Antibody edits against an SH3 domain-containing protein

An aspartate in one of the target's loops stood out at this site, held by backbone hydrogen bonds from two heavy-chain loops of the starting antibody Fv. The target was an SH3 domain-containing protein, possibly just one domain of it. All structures and outcomes here reflect how a prediction model saw the interface, and none came from an experiment.

Target sequence: MSTNFELRRQTDDLVYSFARADRPDGLLGFKRADRDLWIVFKGRLGWVAWDDENQVVAGRPWNVLPEDQPADCPPQGDWVSKKGNRSYVYELVHVNPSDP

Starting Fv: VH: EVQLQESGPSLVKPSQTLSLTCSVTGDSVDIDLWSWIRKFPGNKLEYMGYIDEDGDIKYHPSLKSRISITRDTSKNQYYLQLNSVTTEDTATYYCARGIVGYWGQGTSVTVSS VL: DIVLTQSPATLSVTPGDSVSLSCRASQSVNTRLHWYQQKSHESPRLLIKYANKLLSGIPSRFSGSGSGTDFTLSINSVETEDFGMYFCQQTFKFPYTFGGGTKLEIK

Co-folded model of the target and the binder:
């Protein structure tokens, strides 16, 4: 299974990998390999990191309005996530599929 | 500016438990991910494991039965405990902020009778 | 475990020479390959992340290239402060692993 993009946490280089996966709602979705966390296009919100278990937005692109985002892929660059009272910054990077 | 300082014994007898402390300044140990790495004689490096901001841990499989990484947020410290040591655990031990990044100065530990 | 093989084991050079250090992975690590420098009696210092991203404060004479299994650290015009050990690290698959190192020494 090829990785489509990564979220690289700026402070410690923890990396989460996402790959295209089917969603029951038929929307274009990219699932984190190790958790039920998604990158999806959520209507007026644009591309978001979506926690399916808790039904909440877990993160979003920094300073890129939904109308300025690509329709078919999440924008590269900084993404901001909240965890409790803390904010984390990731860099979203599109990666080429790796050969098996 | 983050600073990490390792502390603990420089000599441990075989079969005993090695206990090391990493004291952190300039950042909180309950934010981000904190690692332990060791360097054996002969320049071999081994990534031992980490503790993250949620308290979740990940250990090198070869160490999983005898390693423990914990933290104390009130002291801003995190710890390595390695049980049942042998002479093969002789190494310089480093604490580090992150998986890739900033390492402490290291502390030399010899396991010998 | 992913094995990283560094070559050569030792490079003897004169200041001003340009050099390349190799790191080969036993399987693809994509671009999750990082380079460290360790001078005598110091802890390792990160030079390059993700194959080619030079950290702030590292001299521009350092550069990295590669993806997949073959990676190179290049130093244009070696300076006396550059002598020491160089290690690669992969963070693609746990356990994360390091290469055996290349020693850069004065000829």
């Amino acid at each position: 299974m090829s990785t489509n993009f990564e979220l690289r946490r700026q402070t410690d280089d923890l990396v989460y990998s996402f790959a295209r996966a089917d969603r029951p709602d038929g929307l274009l979705g990219f699932k984190r390999a190790d958790r039920d966390l998604w990158i999806v296009f959520k209507g007026r919100l644009g591309w978001v990191a979506w926690d399916d278990e808790n039904q909440v937005v877990a993160g979003r692109p920094w300073n890129v309005l939904p109308e300025d985002q690509p329709a078919d892929c999440p924008p590269q660059g900084d993404w901001v996530s909240k965890k409790g009272n803390r904010s984390y910054v990731y860099e979203l990077v599109h990666v080429n599929p790796s050969d098996p | 500016e983050v600073q990490l300082q390792e502390s603990g014994p420089s000599l441990v007898k075989p079969s005993q438990t090695l206990s090391l402390t990493c004291s952190v300044t300039g950042d909180s140990v309950d934010i981000d991910l904190w690692s332990w790495i060791r360097k054996f004689p002969g320049n071999k490096l081994e990534y031992m494991g980490y503790i993250d901001e949620d308290g979740d841990i990940k250990y090198h499989p070869s160490l999983k039965s005898r390693i423990s990484i914990t933290r104390d947020t009130s002291k801003n410290q995190y710890y390595l405990q390695l049980n049942s040591v042998t002479t093969e655990d002789t190494a310089t031990y480093y604490c580090a902020r992150g998986i890739v990044g900033y390492w402490g100065q290291g502390t030399s530990v010899t396991v010998s009778s | 475990d992913i094995v990283l093989t560094q070559s050569p084991a030792t490079l003897s050079v004169t200041p001003g020479d340009s050099v390349s250090l190799s790191c080969r992975a036993s399987q693809s690590v994509n671009t999750r390959l990082h380079w460290y420098q360790q001078k005598s009696h110091e802890s390792p210092r990160l030079l390059i992340k993700y194959a080619n991203k030079l950290l702030s404060g590292i001299p521009s004479r350092f550069s990295g290239s590669g993806s997949g299994t073959d990676f190179t650290l290049s130093i244009n015009s070696v300076e006396t402060e550059d002598f020491g050990m160089y290690f690669c690290q992969q963070t693609f698959k746990f356990p994360y692993t390091f290469g055996g190192g290349t020693k850069l020494e004065i000829k």

Antibody residues carry H: or L: for the heavy or light chain and are numbered sequentially along each; target residues have no prefix. The loop aspartate was Asp12. On one side of it, the heavy chain faced Arg9, Lys83, Arg86 and Tyr88, while the light chain met Glu6, Arg8, Asp13 and Val15. Each round edited the template, the best design so far, and was compared with it.

Round 1 combined H:Glu53Phe with H:Val100Ile and was strongly disfavored by the calculation. In the template, H:Glu53 of CDR-H2 formed salt bridges with Arg9 and Lys83 and lay against Tyr88, while H:Val100 of CDR-H3 touched Asp13. The variant could not be placed reliably. Phenylalanine cannot pair with those two cations, a plausible cause, although the larger isoleucine may have contributed.

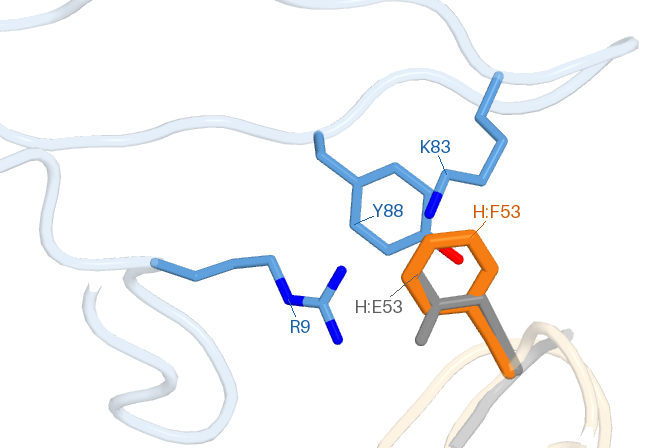
H:Glu53Phe laid onto the template's pose near Arg9, Lys83 and Tyr88, with the old side chain gray, the new one orange and target residues blue. Here and below, any dashes link polar atoms that lie close in one sampled model; a bond that most other predictions lack is treated as absent in the text.

Round 2 tried H:Ile31Gln and H:Gly98Asn, for a large predicted loss. H:Ile31 of CDR-H1 had rested against Arg86, and H:Gly98 of CDR-H3 had only grazed Asp12. No dependable pose emerged. Glycine fits tight spaces and unusual backbone angles, so replacing it might have disturbed the loop, though the contacts could not show this.

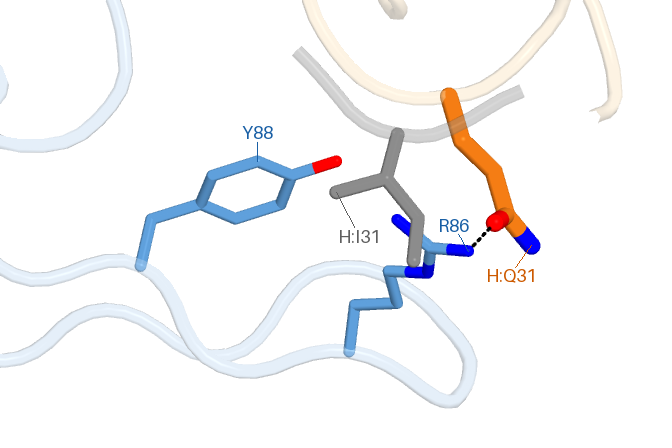
H:Ile31Gln beside Arg86 and Tyr88.

With H:Ile31Asp and H:Glu53Ser, round 3 scored below the template. H:Asp31 gained a salt bridge to Arg86 and a backbone hydrogen bond to Tyr88, and H:Asp32 also paired with Arg86. H:Ser53, however, hardly reached Arg9, Lys83 or Tyr88. The new pairings apparently did not repay the two salt bridges given up at H:53.

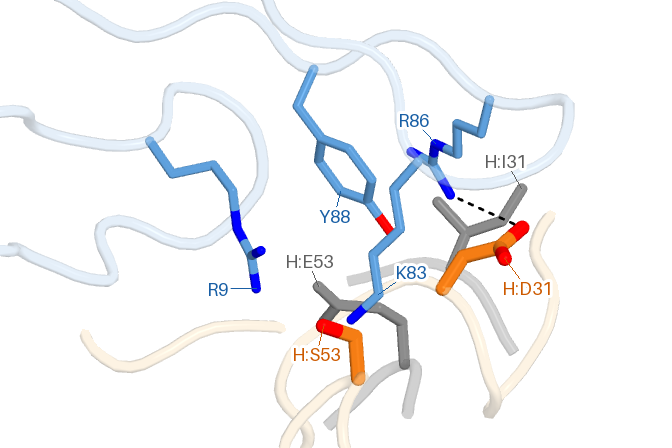
H:Glu53Ser and H:Ile31Asp among Arg9, Lys83, Arg86 and Tyr88.

Round 4 introduced H:Glu53Asp and L:Asn30Phe, and predicted affinity was essentially unchanged. The shorter acid kept both salt bridges and hydrogen-bonded to Tyr88. In CDR-L1, where L:Asn30 had made no lasting contact, phenylalanine lay against Val95 and Asp99. These additions brought no net benefit, so the starting design remained the template.

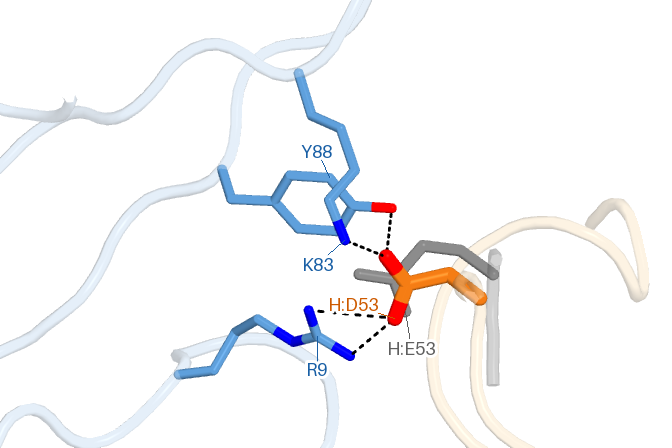
H:Glu53Asp with Arg9, Lys83 and Tyr88.

The round 5 pair, H:Asp32Asn and H:Gly98Asp, scored far below the template. H:Asp32 had hydrogen-bonded to Thr11 while sitting against the like-charged Asp12. Asparagine removed that charge, but the other edit put a new acid at a position that also bordered Asp12. The model found no convincing arrangement, and either repulsion or the loss of glycine could have been responsible.

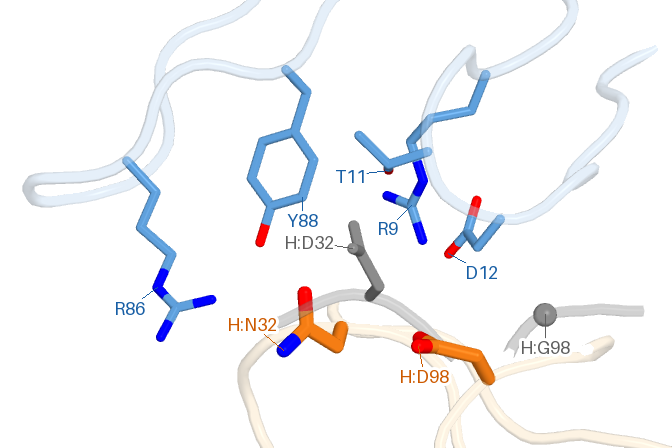
H:Asp32Asn and H:Gly98Asp near Thr11 and Asp12.

In round 6, H:Gly98Ala with L:Lys49Tyr gave a much lower predicted affinity. L:Lys49, a framework residue, had made a salt bridge to Asp13 that tyrosine could not reproduce, and the variant's placement was uncertain. Even a methyl group at H:98 had now accompanied a steep drop, although each replacement of that glycine had come with another edit.

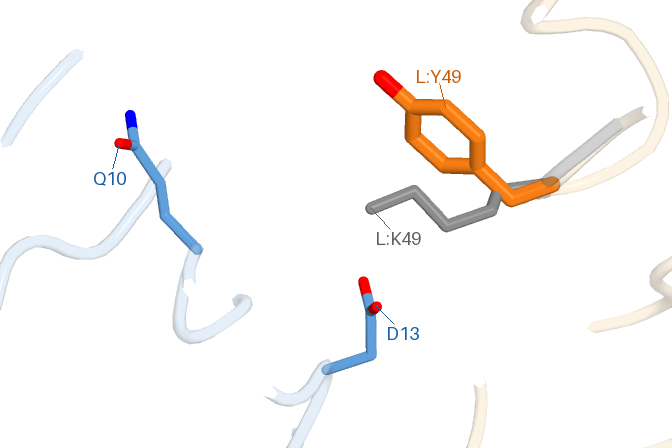
L:Lys49Tyr laid onto the template's pose beside Gln10 and Asp13.

Round 7 made L:Asn30Gly and L:Tyr50Ile, which the calculation heavily disfavored. L:Tyr50 of CDR-L2 had lain across Arg8, Asp13 and Val15 and hydrogen-bonded to Asp13. Isoleucine offers neither a flat ring nor a hydroxyl, and no trustworthy pose resulted. Since L:Asn30 had no steady partner to lose, the tyrosine seemed the likelier cause.

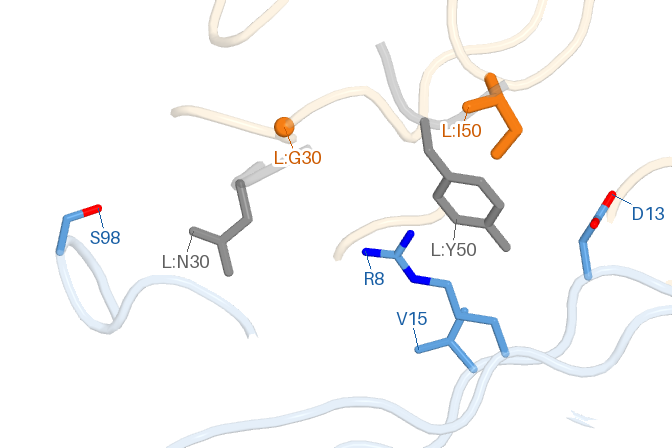
L:Tyr50Ile and L:Asn30Gly with Arg8, Asp13, Val15 and Ser98.

Round 8 paired H:Glu53Asp with L:Asn30Arg and produced a predicted gain. H:Asp53 bonded to Arg9, Lys83 and Tyr88 as in round 4. L:Arg30 lay along Val95 and Asp99, formed a salt bridge with Glu6, and hydrogen-bonded to Thr3 and the Pro100 backbone. H:Ile31 also met Tyr88, and L:Ser28 met Pro100. Only L:30 differed from round 4, so the advantage over that variant belonged to arginine, probably because its charged tip reached polar partners that phenylalanine could not use. Both edits entered the template.

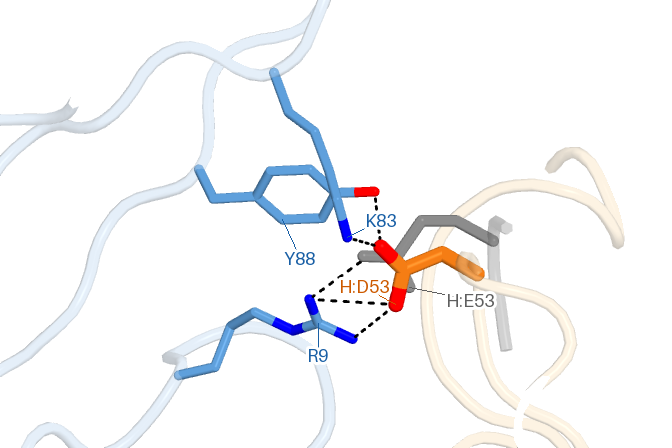
H:Glu53Asp facing Arg9, Lys83 and Tyr88.

Predicted affinity was lower in round 9, after H:Leu33Ile and H:Asp54Gln. Isoleucine in CDR-H1 preserved the hold on Asp12, including the backbone hydrogen bond, and added contact with Leu14. In CDR-H2, glutamine gave up the salt bridge to Lys83 and merely brushed that residue and Arg35. Hydrogen bonds from H:Asp53 to Tyr88, H:Arg97 to Thr11 and L:Arg30 to Thr3 also disappeared. The missing charge was the most evident explanation.

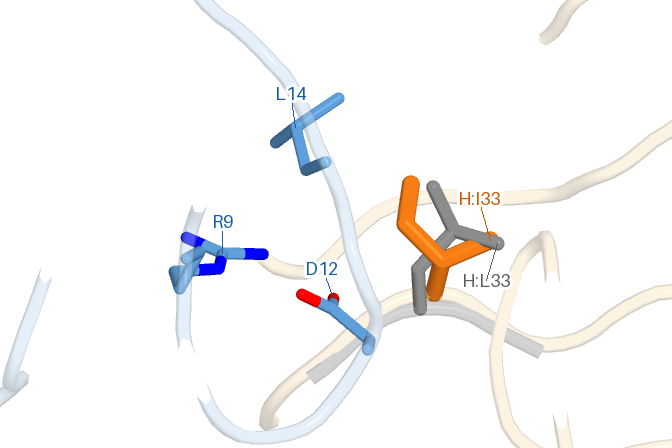
H:Leu33Ile near Arg9, Asp12 and Leu14.

Round 10 brought L:Arg30Lys and L:Tyr50Lys, and the predicted loss was large. Lysine kept the charge at L:30 but lacked arginine's broad hydrogen-bonding head. At L:50 it might have paired with Asp13, but it removed the ring and put a cation near Arg8. With no reliable pose, the two effects could not be separated.

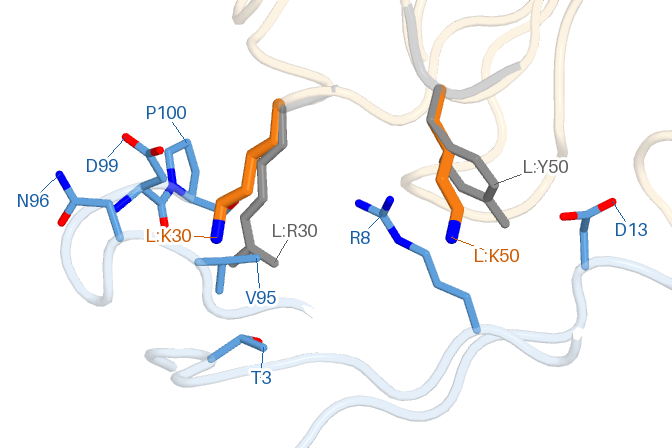
L:Arg30Lys and L:Tyr50Lys laid onto the template's pose near Thr3, Arg8, Asp13, Val95, Asp99 and Pro100.

H:Asp54Glu and L:Tyr50Leu, in round 11, scored well below the template, by a wide margin. The longer acid left Lys83 for Arg32 and Arg35, while leucine kept none of the tyrosine's contacts with Arg8 and Asp13. Arg86 traded H:Asp30 for H:Asp27 and H:Asp32, and the hydrogen bonds from H:Asp53 to Tyr88 and L:Arg30 to Thr3 were lost. The vacated tyrosine site probably mattered, though the heavy-chain contacts had shifted too.

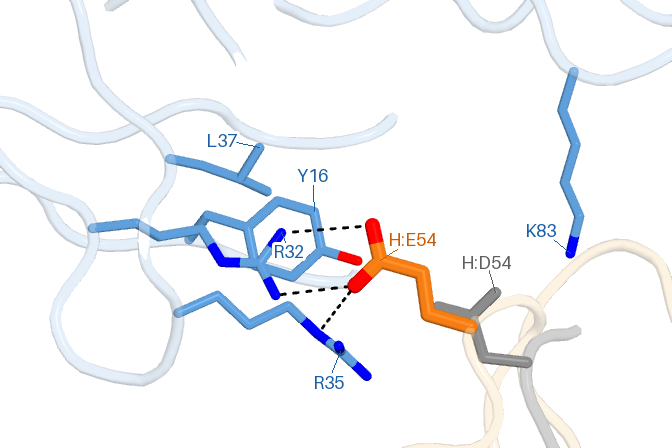
H:Asp54Glu among Arg32, Arg35 and Lys83.

Round 12 tested H:Asp32Glu with L:Arg30Asn and was disfavored by the calculation. Glutamate retained the hydrogen bond to Thr11 and the like charge near Asp12, but no longer fitted against it. Restoring asparagine at L:30 reduced the arginine's network to glancing contacts with Val95 and Asn96, and H:Arg97 lost its bond to Thr11. The result agreed with a useful role for L:Arg30, without isolating it.

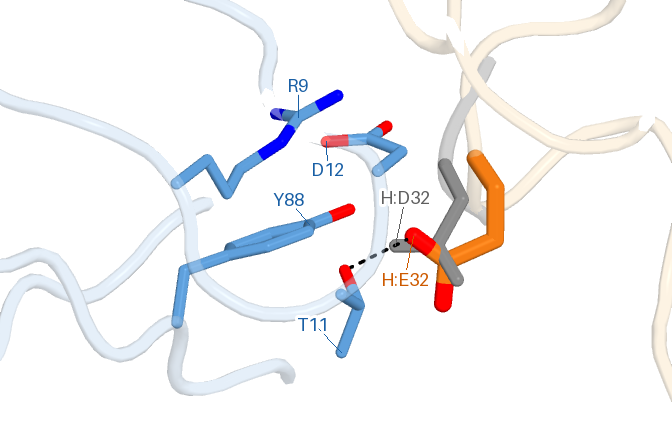
H:Asp32Glu next to Thr11 and Asp12.

In round 13, H:Ile31Ala and H:Ile99Pro raised the predicted affinity. Alanine still touched Arg86 but no longer Tyr88. Proline in CDR-H3, lacking an amide hydrogen, gave up the backbone bond to Asp12 and lay against Asp13 as well as Leu14. H:Arg97 gained contact with Asp12 and H:Asp54 with Arg35, while hydrogen bonds from H:Asp53 to Tyr88 and L:Thr31 to Arg8 dropped out. The contacts alone did not explain the gain; proline may have stiffened the loop in a suitable shape. Both edits were carried forward.

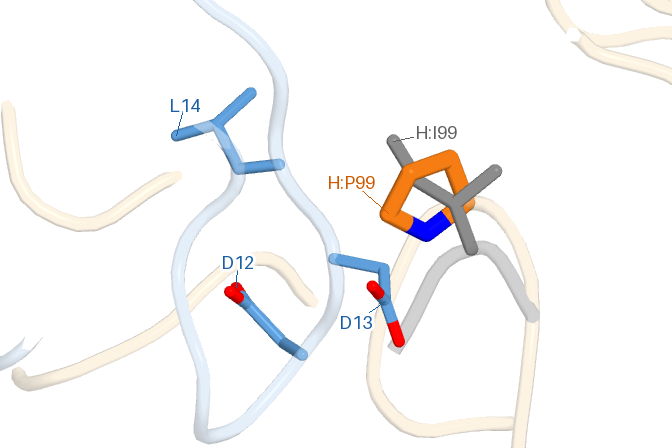
H:Ile99Pro against Asp12, Asp13 and Leu14.

Round 14 changed the same positions, with H:Ala31Glu and H:Pro99Gln, for a predicted loss. Glutamate added a salt bridge to Arg86, and glutamine recovered the backbone bond to Asp12 but let go of Asp13. L:Thr31 regained Arg8, whereas H:Arg97 came away from Asp12 and L:Arg32 from Glu6. As in round 3, an acid at H:31 found Arg86 without an overall benefit, perhaps masked by its companion edit.

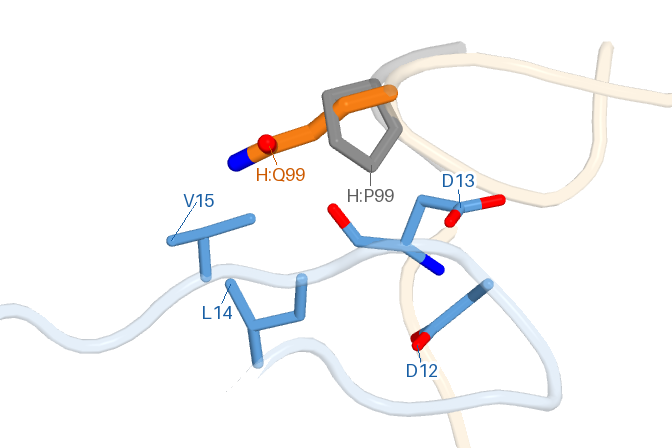
H:Pro99Gln alongside Asp12, Asp13, Leu14 and Val15.

The edits of round 15, H:Asp32Ser and L:Phe92Leu, were favored by the calculation. Serine stayed against Asp12, losing the hydrogen bond to Thr11 but also the like charge. H:Leu33 gained contact with Leu14, and L:Thr31 bonded to Arg8 again. Neither side chain at L:92, in CDR-L3, engaged the target steadily. Relief of repulsion by a small residue was a reasonable reading, although an indirect effect of the leucine remained possible. This variant became the template.

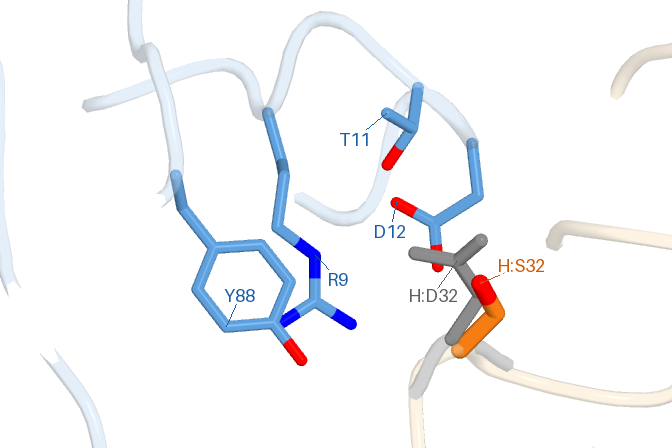
H:Asp32Ser near Thr11 and Asp12.

Round 16 applied H:Ala31Val and H:Ser32His, and predicted affinity fell. Valine matched alanine's contact with Arg86 and its backbone bond to Tyr88. Histidine touched Thr11 and Asp12 and restored a hydrogen bond to Thr11, and H:Asp30 added a backbone bond to Arg86. In CDR-H3, however, H:Arg97 lost contact with Asp12 and H:Val100 with Asp13, suggesting that the extra bulk in CDR-H1 eased the neighboring loop off the target.

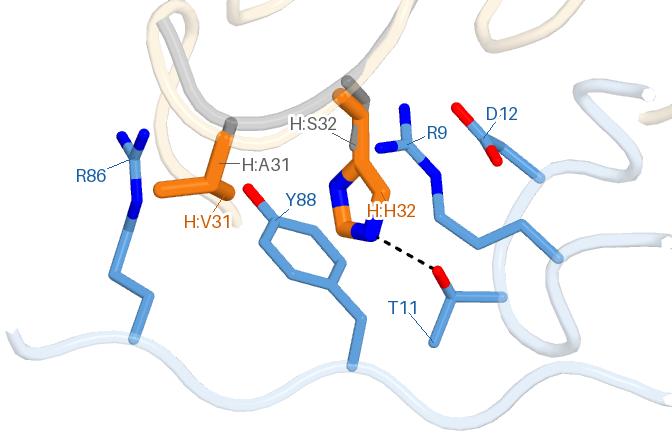
H:Ala31Val and H:Ser32His with Thr11, Asp12, Arg86 and Tyr88.

Round 17, H:Leu33Tyr with H:Asp54Tyr, scored below the template. H:Tyr33 made the same contacts with Asp12 and Leu14 as leucine. H:Tyr54 lay against Arg35 and Lys83 and hydrogen-bonded to the target's Arg32, but forfeited the salt bridge. H:Ser32 also left Asp12, and L:Thr31 lost Arg8. Once again, giving up the pairing with Lys83 may have cost more than the new contacts supplied.

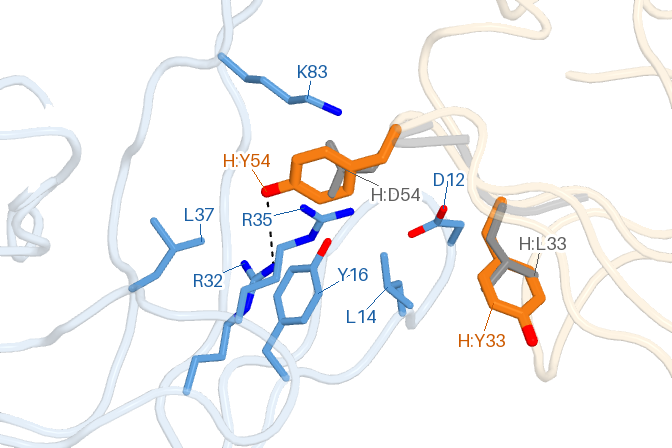
H:Asp54Tyr and H:Leu33Tyr with the target's Asp12, Leu14, Arg32, Arg35 and Lys83.

The best design was that of round 15, carrying H:Ile31Ala, H:Asp32Ser, H:Glu53Asp, H:Ile99Pro, L:Asn30Arg and L:Phe92Leu. It scored far above the start, and its interface was predicted with confidence.

Final Fv: VH: EVQLQESGPSLVKPSQTLSLTCSVTGDSVDASLWSWIRKFPGNKLEYMGYIDDDGDIKYHPSLKSRISITRDTSKNQYYLQLNSVTTEDTATYYCARGPVGYWGQGTSVTVSS VL: DIVLTQSPATLSVTPGDSVSLSCRASQSVRTRLHWYQQKSHESPRLLIKYANKLLSGIPSRFSGSGSGTDFTLSINSVETEDFGMYFCQQTLKFPYTFGGGTKLEIK

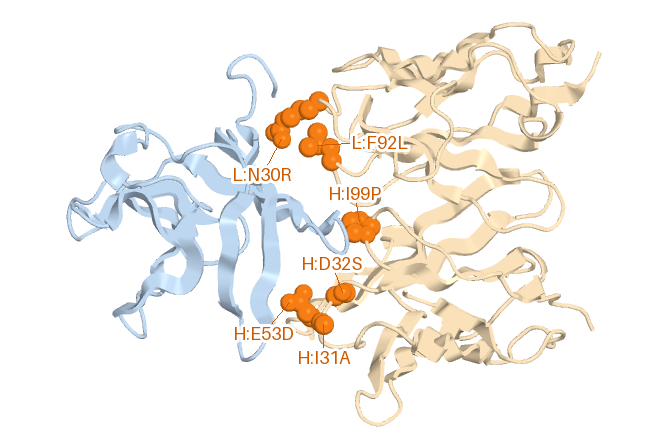
The final complex, with the target pale blue, the binder pale orange and side chains that differ from the start as orange spheres.

The predictions favored a binder that met each charged patch with the opposite charge. On the basic side, that meant an acid at H:53 for Arg9 and Lys83 and aspartate at H:54 for Lys83, supported by H:Asp30 at Arg86 and H:Asp56 at Arg35. On the acidic side, it meant L:Arg30 and L:Arg32 at Glu6 and L:Lys49 at Asp13, with L:Tyr50 covering Arg8 and hydrogen-bonding to Asp13.

Around Asp12, the calculation preferred a compact fit: small, neutral residues at H:31 and H:32, glycine at H:98 and proline at H:99, with H:Leu33 and H:Arg97 holding the target's loop. Because edits came in pairs, most of these preferences remained inferences. The changes to avoid, as modelled, were replacing H:Gly98 or L:Tyr50, neutralizing H:53 or H:54, and putting bulk or negative charge beside Asp12.